# Nanobody variants against a DUF559 domain-containing protein

Target, a DUF559 domain-containing protein from the Terrabacteria group: MRRKQNTPTARTMRHDPTNSEEVLWERLRNRKVAGLKFRRQHTIDRFIVDFFCAEAHLVIEVDGLIHDEPNADAERQEILETLGLRVLRFTNEQILKSLKDVVDQITQSTTPPPE

Starting nanobody (VHH), numbered sequentially along the chain: QVQLAESGGGLVQPGGSLRLSCSASGGTDDILIMGWYRQAPGKQRELVASIAMGGAGRTNYADSVKGRFTISRDNVEKRVYLEMNNLKPEDTAVYYCNALAESGSYWGQGTQVTVSS

The two are predicted to dock like this:
């Protein structure tokens, strides 16, 4: 609960229930992937996306917020793709158990094709 | 915070050309992507073209305009342009400039493009 309690710090973040998002963020932040800047919890149109890289036109969504909205994720993804953004989705399990593969897939999606 | 001003719309015959311009002012150092979207009567707004304002300026185009439209940027003046060639009646729409900034998404007022004989 961060209502009036604390601004999150590295120490307090370890008690935050959004562990997979934090795990992935630590690999994306500070231009660690291809020198590109990723942003978290960024607003695009009316949606807040988990991660966003403007230079690569890339959105990353972490699936695993089960039962928070019964809305169709396909509709959200279609709207983002209609805005010209590529959307990659990963489960909490993929992030927690296969983080290297997740980061490798993200890196590939940001890499321009060979000339 | 970001204010967008579009210009260059108008009436043109099929096969003709137009150049749209959009200038951004206020808080412009935070603009990440600029682009052009269009909305025809009774249709949803759709991407036409977008360009990243940082790095190499990667572009993205709707399939329907590839080879006919070109987006470009002037990072110094914080402007984007849309060169529209070989215009078709189905390109008729209100064209909106959009800026995706750190602080949110901003839209221009729109400029009408009409392609008719």
């Amino acid at each position: 609960m961060r209502r009036k309690q604390n601004t999150p710090t590295a120490r307090t973040m370890r008690h935050d229930p959004t562990n997979s998002e934090e795990v992935l963020w630590e690999r994306l932040r500070n231009r660690k992937v291809a020198g590109l800047k990723f942003r978290r919890q960024h607003t695009i149109d009316r949606f807040i996306v988990d991660f966003f890289c403007a230079e690569a036109h890339l959105v990353i969504e972490v699936d695993g917020l089960i039962h928070d909205e019964p809305n169709a994720d396909a509709e959200r993804q279609e709207i983002l793709e209609t805005l010209g953004l590529r959307v990659l989705r990963f489960t909490n399990e993929q992030i927690l158990k296969s983080l290297k593969d997740v980061v490798d897939q993200i890196t590939q999606s940001t890499t321009p094709p060979p000339e | 915070q970001v204010q967008l001003a579009e210009s260059g719309g108008g009436l043109v015959q099929p096969g003709g050309s137009l150049r749209l311009s959009c200038s951004a002012s206020g808080g412009t150092d935070d603009i990440l992507i600029m682009g052009w979207y269009r909305q025809a009567p009774g249709k949803q707004r759709e991407l036409v073209a977008s360009i990243a304002m940082g790095g190499a300026g990667r572009t993205n185009y709707a399939d329907s305009v590839k080879g006919r439209f070109t987006i470009s940027r002037d990072n110094v003046e914080k402007r984007v342009y849309l060169e529209m060639n070989n215009l078709k009646p189905e390109d008729t729409a209100v064209y909106y400039c959009n800026a995706l900034a750190e602080s949110g998404s901003y839209w221009g007022q729109g400029t009408q493009v009409t392609v008719s004989s």

The target site spans strand residues His42, Ile44, Phe52 and His57, helix residues Thr82, Leu83 and Thr110, and loop residues including Arg39, Asp45, Ala54 to Ala56, Gly84, Leu85 and Pro112. All structures and binding effects here come from computation rather than measurement.

Every edit is in the nanobody. Each variant is built on and compared with the reference, the best design so far, which is initially the starting sequence.

## 1. p.Glu102Ser

This CDR3 edit leaves predicted binding essentially unchanged and is not kept. Glu102 packs against target Arg39 and forms a salt bridge with it, whereas the short, neutral serine only grazes Arg39 and His42. The charge pair appears dispensable in this background.

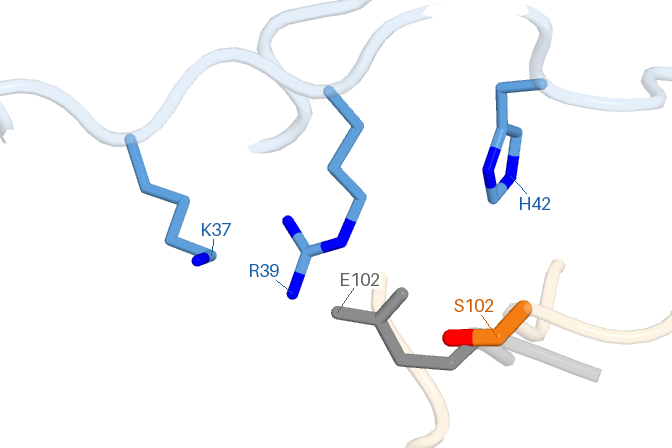
Close-up of p.Glu102Ser with target Arg39 and His42, showing the old side chain in gray, the new one in orange and target residues in blue. Each close-up shows one of several predicted models, with close polar atoms joined by dashes; some don't hold up in repeat predictions, and the text doesn't count them.

## 2. p.Gly54Ser/p.Arg58Leu

With these CDR2 edits the variant ranks about level, so the reference stands. Position 54 brushes target Glu55 either way. Arg58 hydrogen-bonds to the target's Thr110 backbone and packs against Pro112; leucine makes only glancing contacts, at no evident net cost.

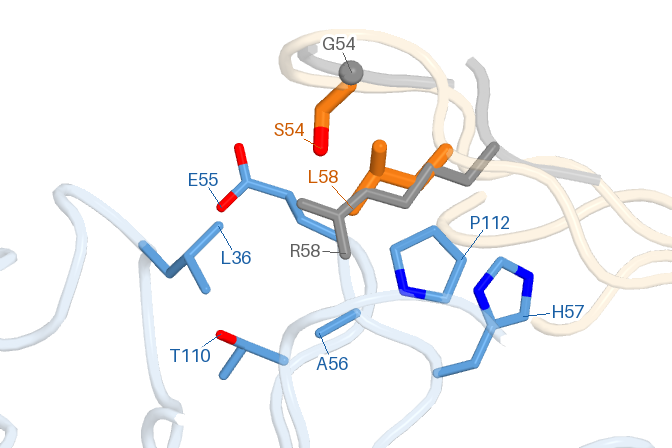
p.Gly54Ser/p.Arg58Leu with target Glu55, His57, Thr110 and Pro112.

## 3. p.Gly54Phe/p.Leu100Phe/p.Ala101Gly

Computed binding drops sharply, and the variant is discarded. In the reference, Leu100 in CDR3 rests against target Phe52, while Gly54 and Ala101 skim target Glu55 and His42, respectively. The variant has no reliable pose, and the loss cannot be assigned to one edit.

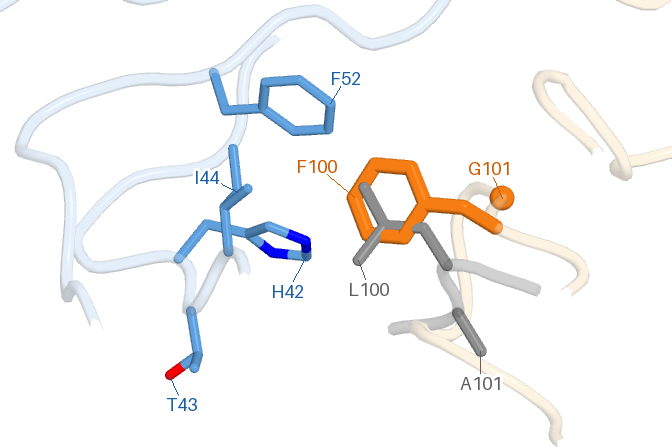
p.Leu100Phe/p.Ala101Gly with target His42, Ile44 and Phe52.

## 4. p.Ser50Ala/p.Leu100Phe

The modelled interaction gets stronger, making this the new reference. Position 50 in CDR2 still only grazes target His57, but Phe100 packs against target Leu83 instead of Phe52. Elsewhere, nanobody Ile33 picks up target Phe52, Arg58 packs against target His57, and Ser105 hydrogen-bonds to the target's Asp45 backbone. The gain may reflect this wider rearrangement, and neither edit is isolated.

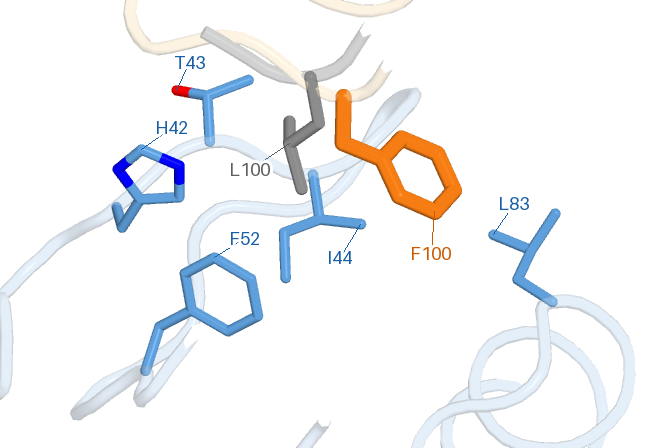
p.Leu100Phe with target Ile44, Phe52 and Leu83.

## 5. p.Arg58Ile

This variant is a much poorer predicted binder and is dropped. Arg58 packs against target Ala56, His57 and Pro112 and hydrogen-bonds to His57 and Thr110, although it lies near the like-charged target Arg86. Isoleucine yields no dependable pose. Lost contacts alone hardly explain this, since variant 2 tolerates leucine here.

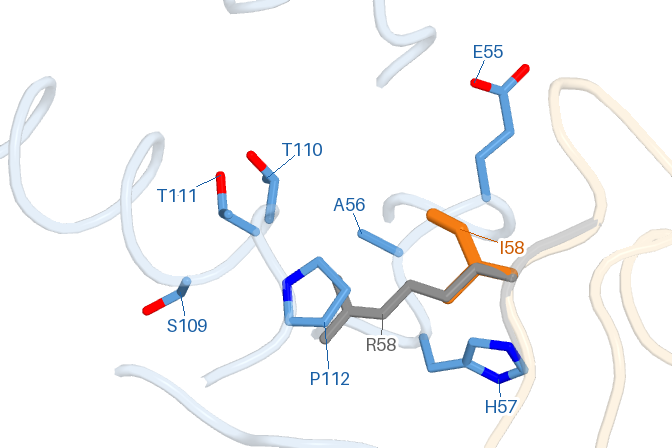
p.Arg58Ile laid onto the earlier design's pose, with target Ala56, His57, Thr110 and Pro112.

## 6. p.Met53Phe/p.Arg58Ile/p.Ser105Ile

Together these edits are predicted to improve binding, and all are carried forward. Ile58 keeps the backbone hydrogen bond to target His57 and the packing on His57 and Pro112, losing the Thr110 bond but also the charge near Arg86. In CDR3, Ile105 trades serine's hydrogen bond for packing against target Ile44 and Asp45. Position 53 in CDR2 has no stable target contact before or after.

Nanobody Phe100 gains target Leu85, while Ile33 loses target Phe52. Given variant 5, Ile58 seems to depend on one or both accompanying edits.

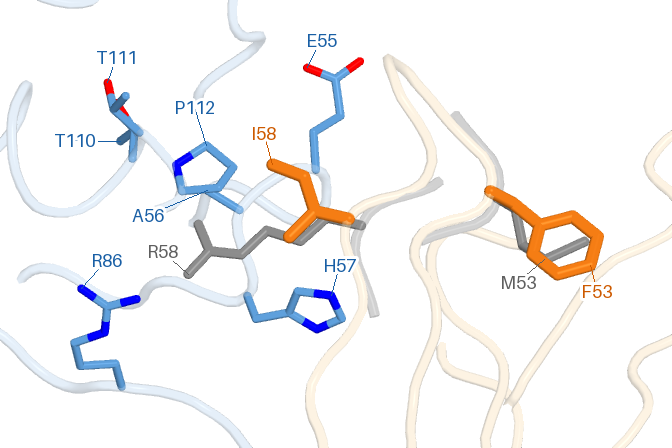
p.Met53Phe/p.Arg58Ile with target His57, Arg86, Thr110 and Pro112.

## 7. p.Ile58Val

Computed binding holds steady, and Ile58 stays. The smaller valine preserves the backbone hydrogen bond and packing with target His57 but no longer reaches Pro112, suggesting that the proline contact contributes little here.

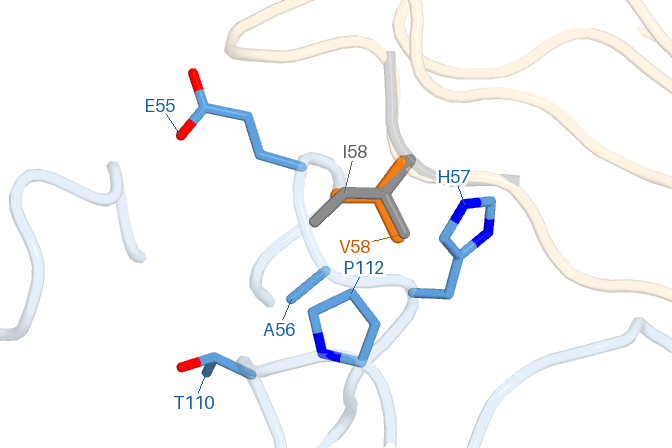
p.Ile58Val with target His57 and Pro112.

## 8. p.Gly54Arg

The variant ranks far worse and is set aside. Gly54 lies at the edge of target Glu55, yet arginine, despite its complementary charge, gives no trustworthy pose. This part of CDR2 may need glycine's small size or backbone freedom.

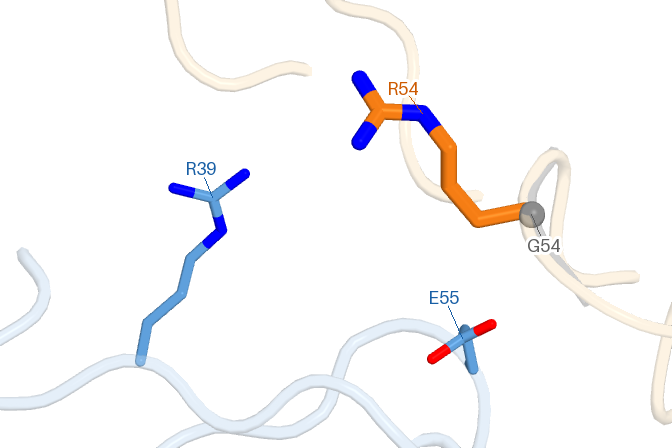
p.Gly54Arg with target Arg39 and Glu55.

## 9. p.Leu32Ile/p.Ile51Leu/p.Ala52Met

These edits are predicted to impair binding severely and are not retained. In the reference, Leu32 in CDR1 packs against target Arg39 and Ala54. In CDR2, Ile51 grazes target His57 and Ala52 sits against target Glu55. No convincing pose emerges to show which change is responsible.

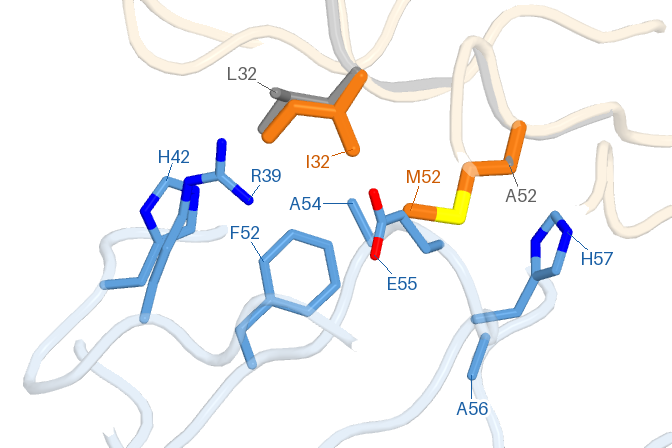
p.Leu32Ile/p.Ala52Met laid onto the earlier design's pose, with target Arg39, Ala54 and Glu55.

## 10. p.Ile105Tyr

The modelled interaction becomes much weaker, so Ile105 remains. Tyrosine still packs against target Asp45 but exchanges Ile44 for Leu83. A compact aliphatic group may fit beside target Ile44 better than a long aromatic one.

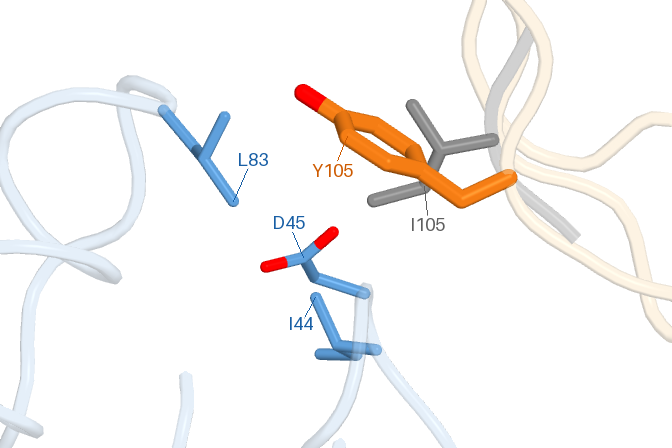
p.Ile105Tyr with target Ile44, Asp45 and Leu83.

## 11. p.Leu32Ile

Computed binding falls steeply, leaving the reference in place. Leucine packs against target Arg39 and Ala54, while its isomer, which branches closer to the backbone, gives no reliable pose. Shape therefore seems to matter beyond hydrophobicity, and this edit could suffice to explain variant 9.

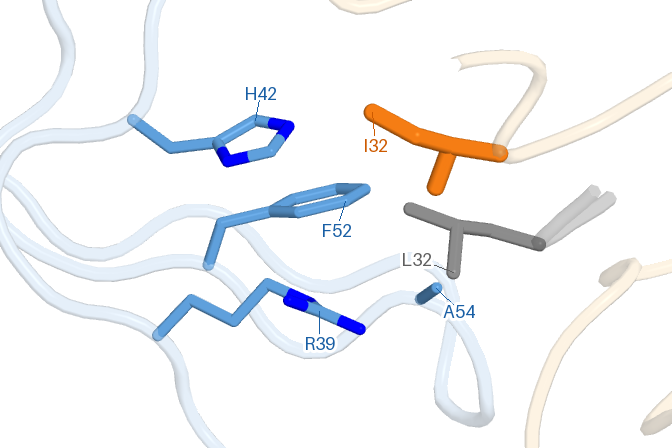
p.Leu32Ile with target Arg39 and Ala54.

## 12. p.Leu32Tyr/p.Gly55Gln/p.Phe100Val

The result is a far poorer predicted binder and is not adopted. The edits alter Leu32 at target Arg39 and Ala54, Gly55 in CDR2, whose backbone hydrogen-bonds to target Glu55, and Phe100 at target Leu83 and Leu85. No pose is dependable. Replacing Leu32 is a plausible cause, but the others may contribute.

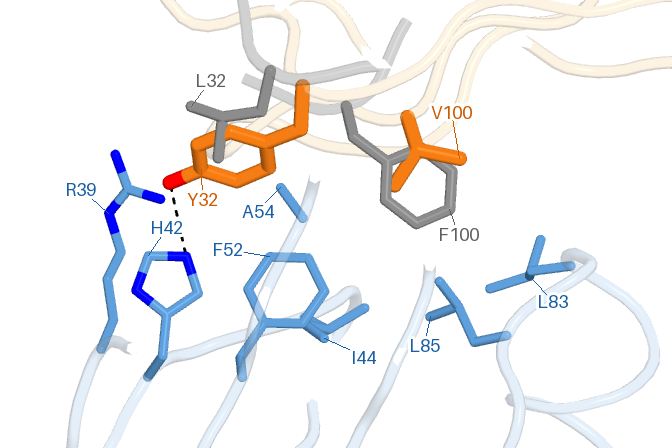
p.Leu32Tyr/p.Phe100Val with target Arg39, Ala54, Leu83 and Leu85.

## 13. p.Gly54Ser/p.Glu102Asn

This pair ranks much worse and is dropped. Ser54 skims target Glu55 as glycine does, and Asn102 gives up the salt bridge to target Arg39, only brushing it and His42. Similar changes are tolerated in variants 1 and 2, so the contacts do not explain a loss this large.

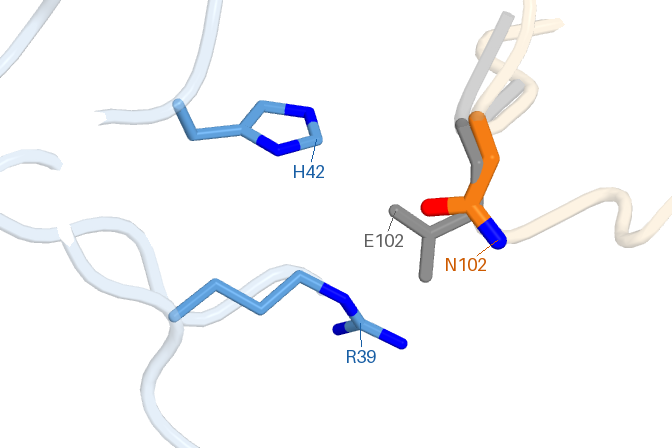
p.Glu102Asn with target Arg39 and His42.

## 14. p.Ala50Ile/p.Gly55Arg

Computed binding goes down, and the reference is unchanged. Ile50 packs against target His57 and Gly84, where alanine only grazes His57. Arg55 loses glycine's backbone hydrogen bond to target Glu55 and forms no salt bridge. Either crowding at position 50 or a disturbed CDR2 loop could be the cause.

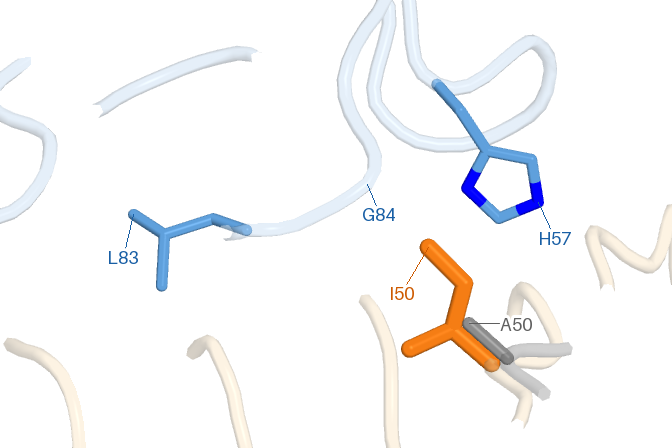
p.Ala50Ile with target His57 and Gly84.

## 15. p.Phe100Met

The variant is a better predicted binder and becomes the reference. Methionine keeps the packing against target Leu83 but loses Leu85. The contacts do not account for the gain, though a flexible aliphatic chain may settle into this hydrophobic patch more easily than a rigid ring.

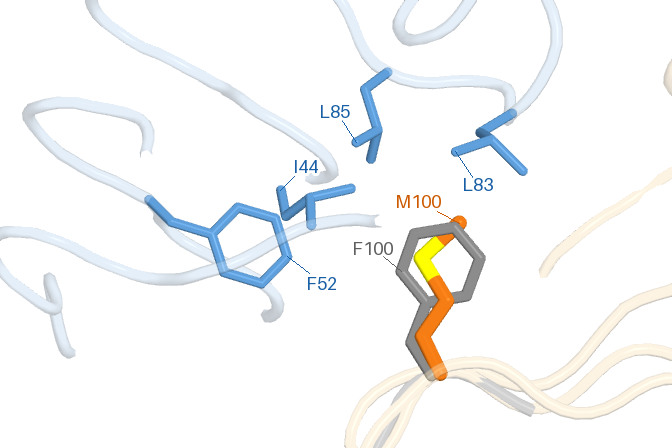
p.Phe100Met with target Phe52, Leu83 and Leu85.

## 16. p.Ala50His/p.Gly55Tyr

The modelled interaction weakens greatly, and neither edit is kept. His50 packs against target His57 and Gly84 and hydrogen-bonds to the Gly84 backbone. Tyr55 forms a backbone hydrogen bond to target Glu55, which Gly55 only skims in this reference, and nanobody Ile58 also gains Glu55. These additions do not explain the loss; as in variant 14, bulk at either position may strain the fit.

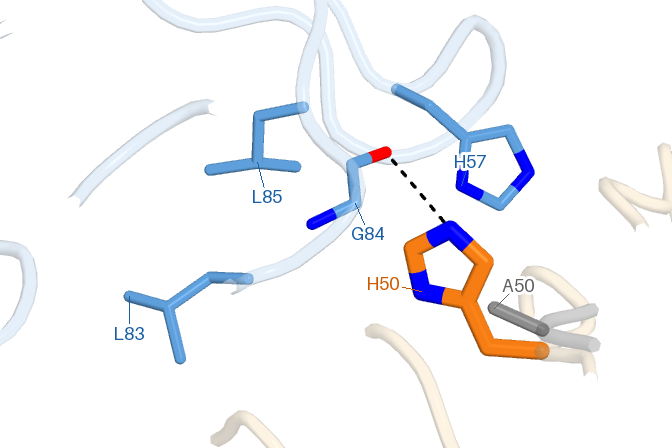
p.Ala50His with target His57 and Gly84.

## 17. p.Gly54Asn

This edit is predicted to impair binding, so glycine stays. Asparagine packs against target Glu55 where glycine scarcely reaches it. The closer contact brings no benefit, consistent with a loop position that prefers minimal bulk.

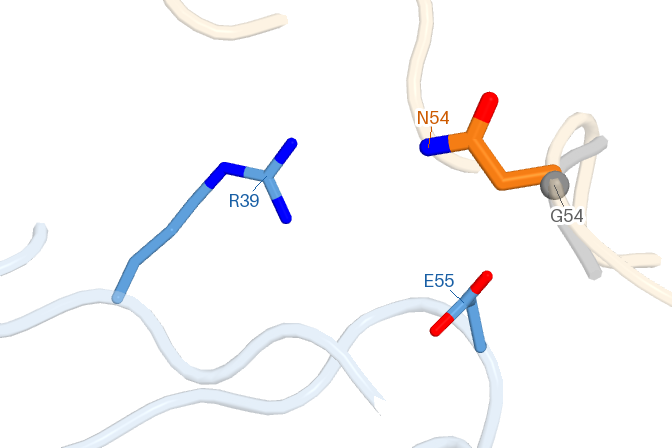
p.Gly54Asn with target Arg39 and Glu55.

## 18. p.Met100Leu

The variant ranks about the same, and Met100 is retained. Leucine packs against target Phe52 instead of Leu83, while nanobody Ile105 takes up Leu83. The patch seems to accept either aliphatic arrangement.

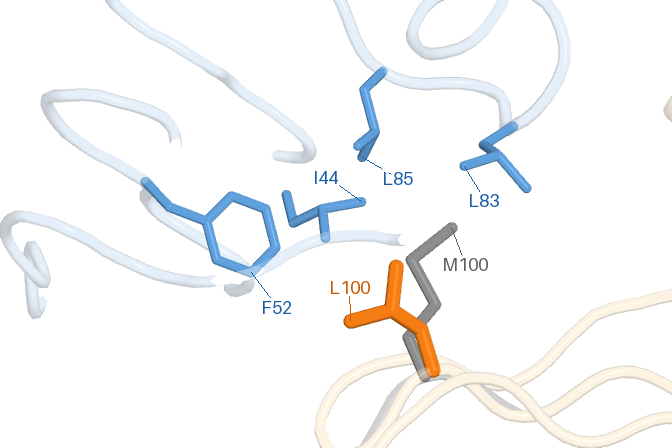
p.Met100Leu with target Ile44, Phe52 and Leu83.

## Final design

Variant 15 is the best overall, carrying p.Ser50Ala/p.Met53Phe/p.Arg58Ile/p.Leu100Met/p.Ser105Ile. It is a far better predicted binder than the starting nanobody, and its interface is modelled with confidence.

Final sequence: QVQLAESGGGLVQPGGSLRLSCSASGGTDDILIMGWYRQAPGKQRELVAAIAFGGAGITNYADSVKGRFTISRDNVEKRVYLEMNNLKPEDTAVYYCNAMAESGIYWGQGTQVTVSS

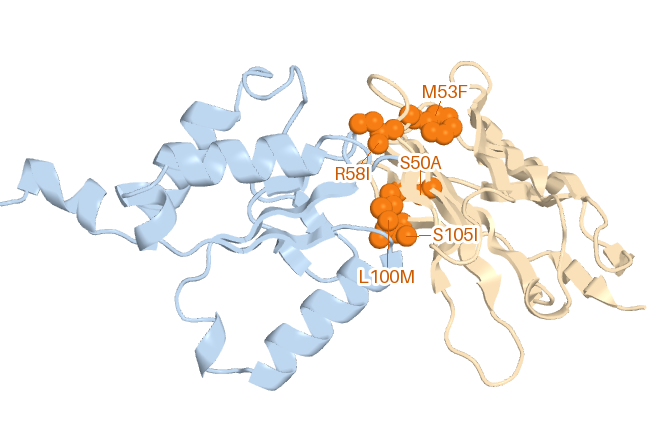
The whole final complex, with the target in pale blue, the nanobody in pale orange and side chains that differ from the start as orange spheres.

## What the predictions favor

The predictions favor aliphatic packing supported by backbone hydrogen bonds. CDR1 keeps Leu32 against target Arg39 and Ala54, and Ile33 against target Ala54 and His57. Position 100 suits methionine or leucine near target Leu83 and Phe52, and position 105 suits isoleucine beside target Asp45. Isoleucine or valine serves at position 58 against target His57, provided Phe53 and Ile105 are present, the only setting in which Ile58 is seen to be tolerated.

Framework Tyr37 and Asn60, neither varied here, hydrogen-bond to the target backbone at Leu83 and Gly84, respectively. Glu102 pairs with target Arg39 and is the cautious choice, although serine is tolerated in the starting design.

CDR2 fares best with small residues near target Glu55 and His57, namely Ala50, Ala52, Gly54 and Gly55, though only position 54 is tested alone. The predictions argue against replacing Leu32, even with isoleucine, against tyrosine at position 105, and against enlarging those small CDR2 residues to gain a contact or an opposite charge.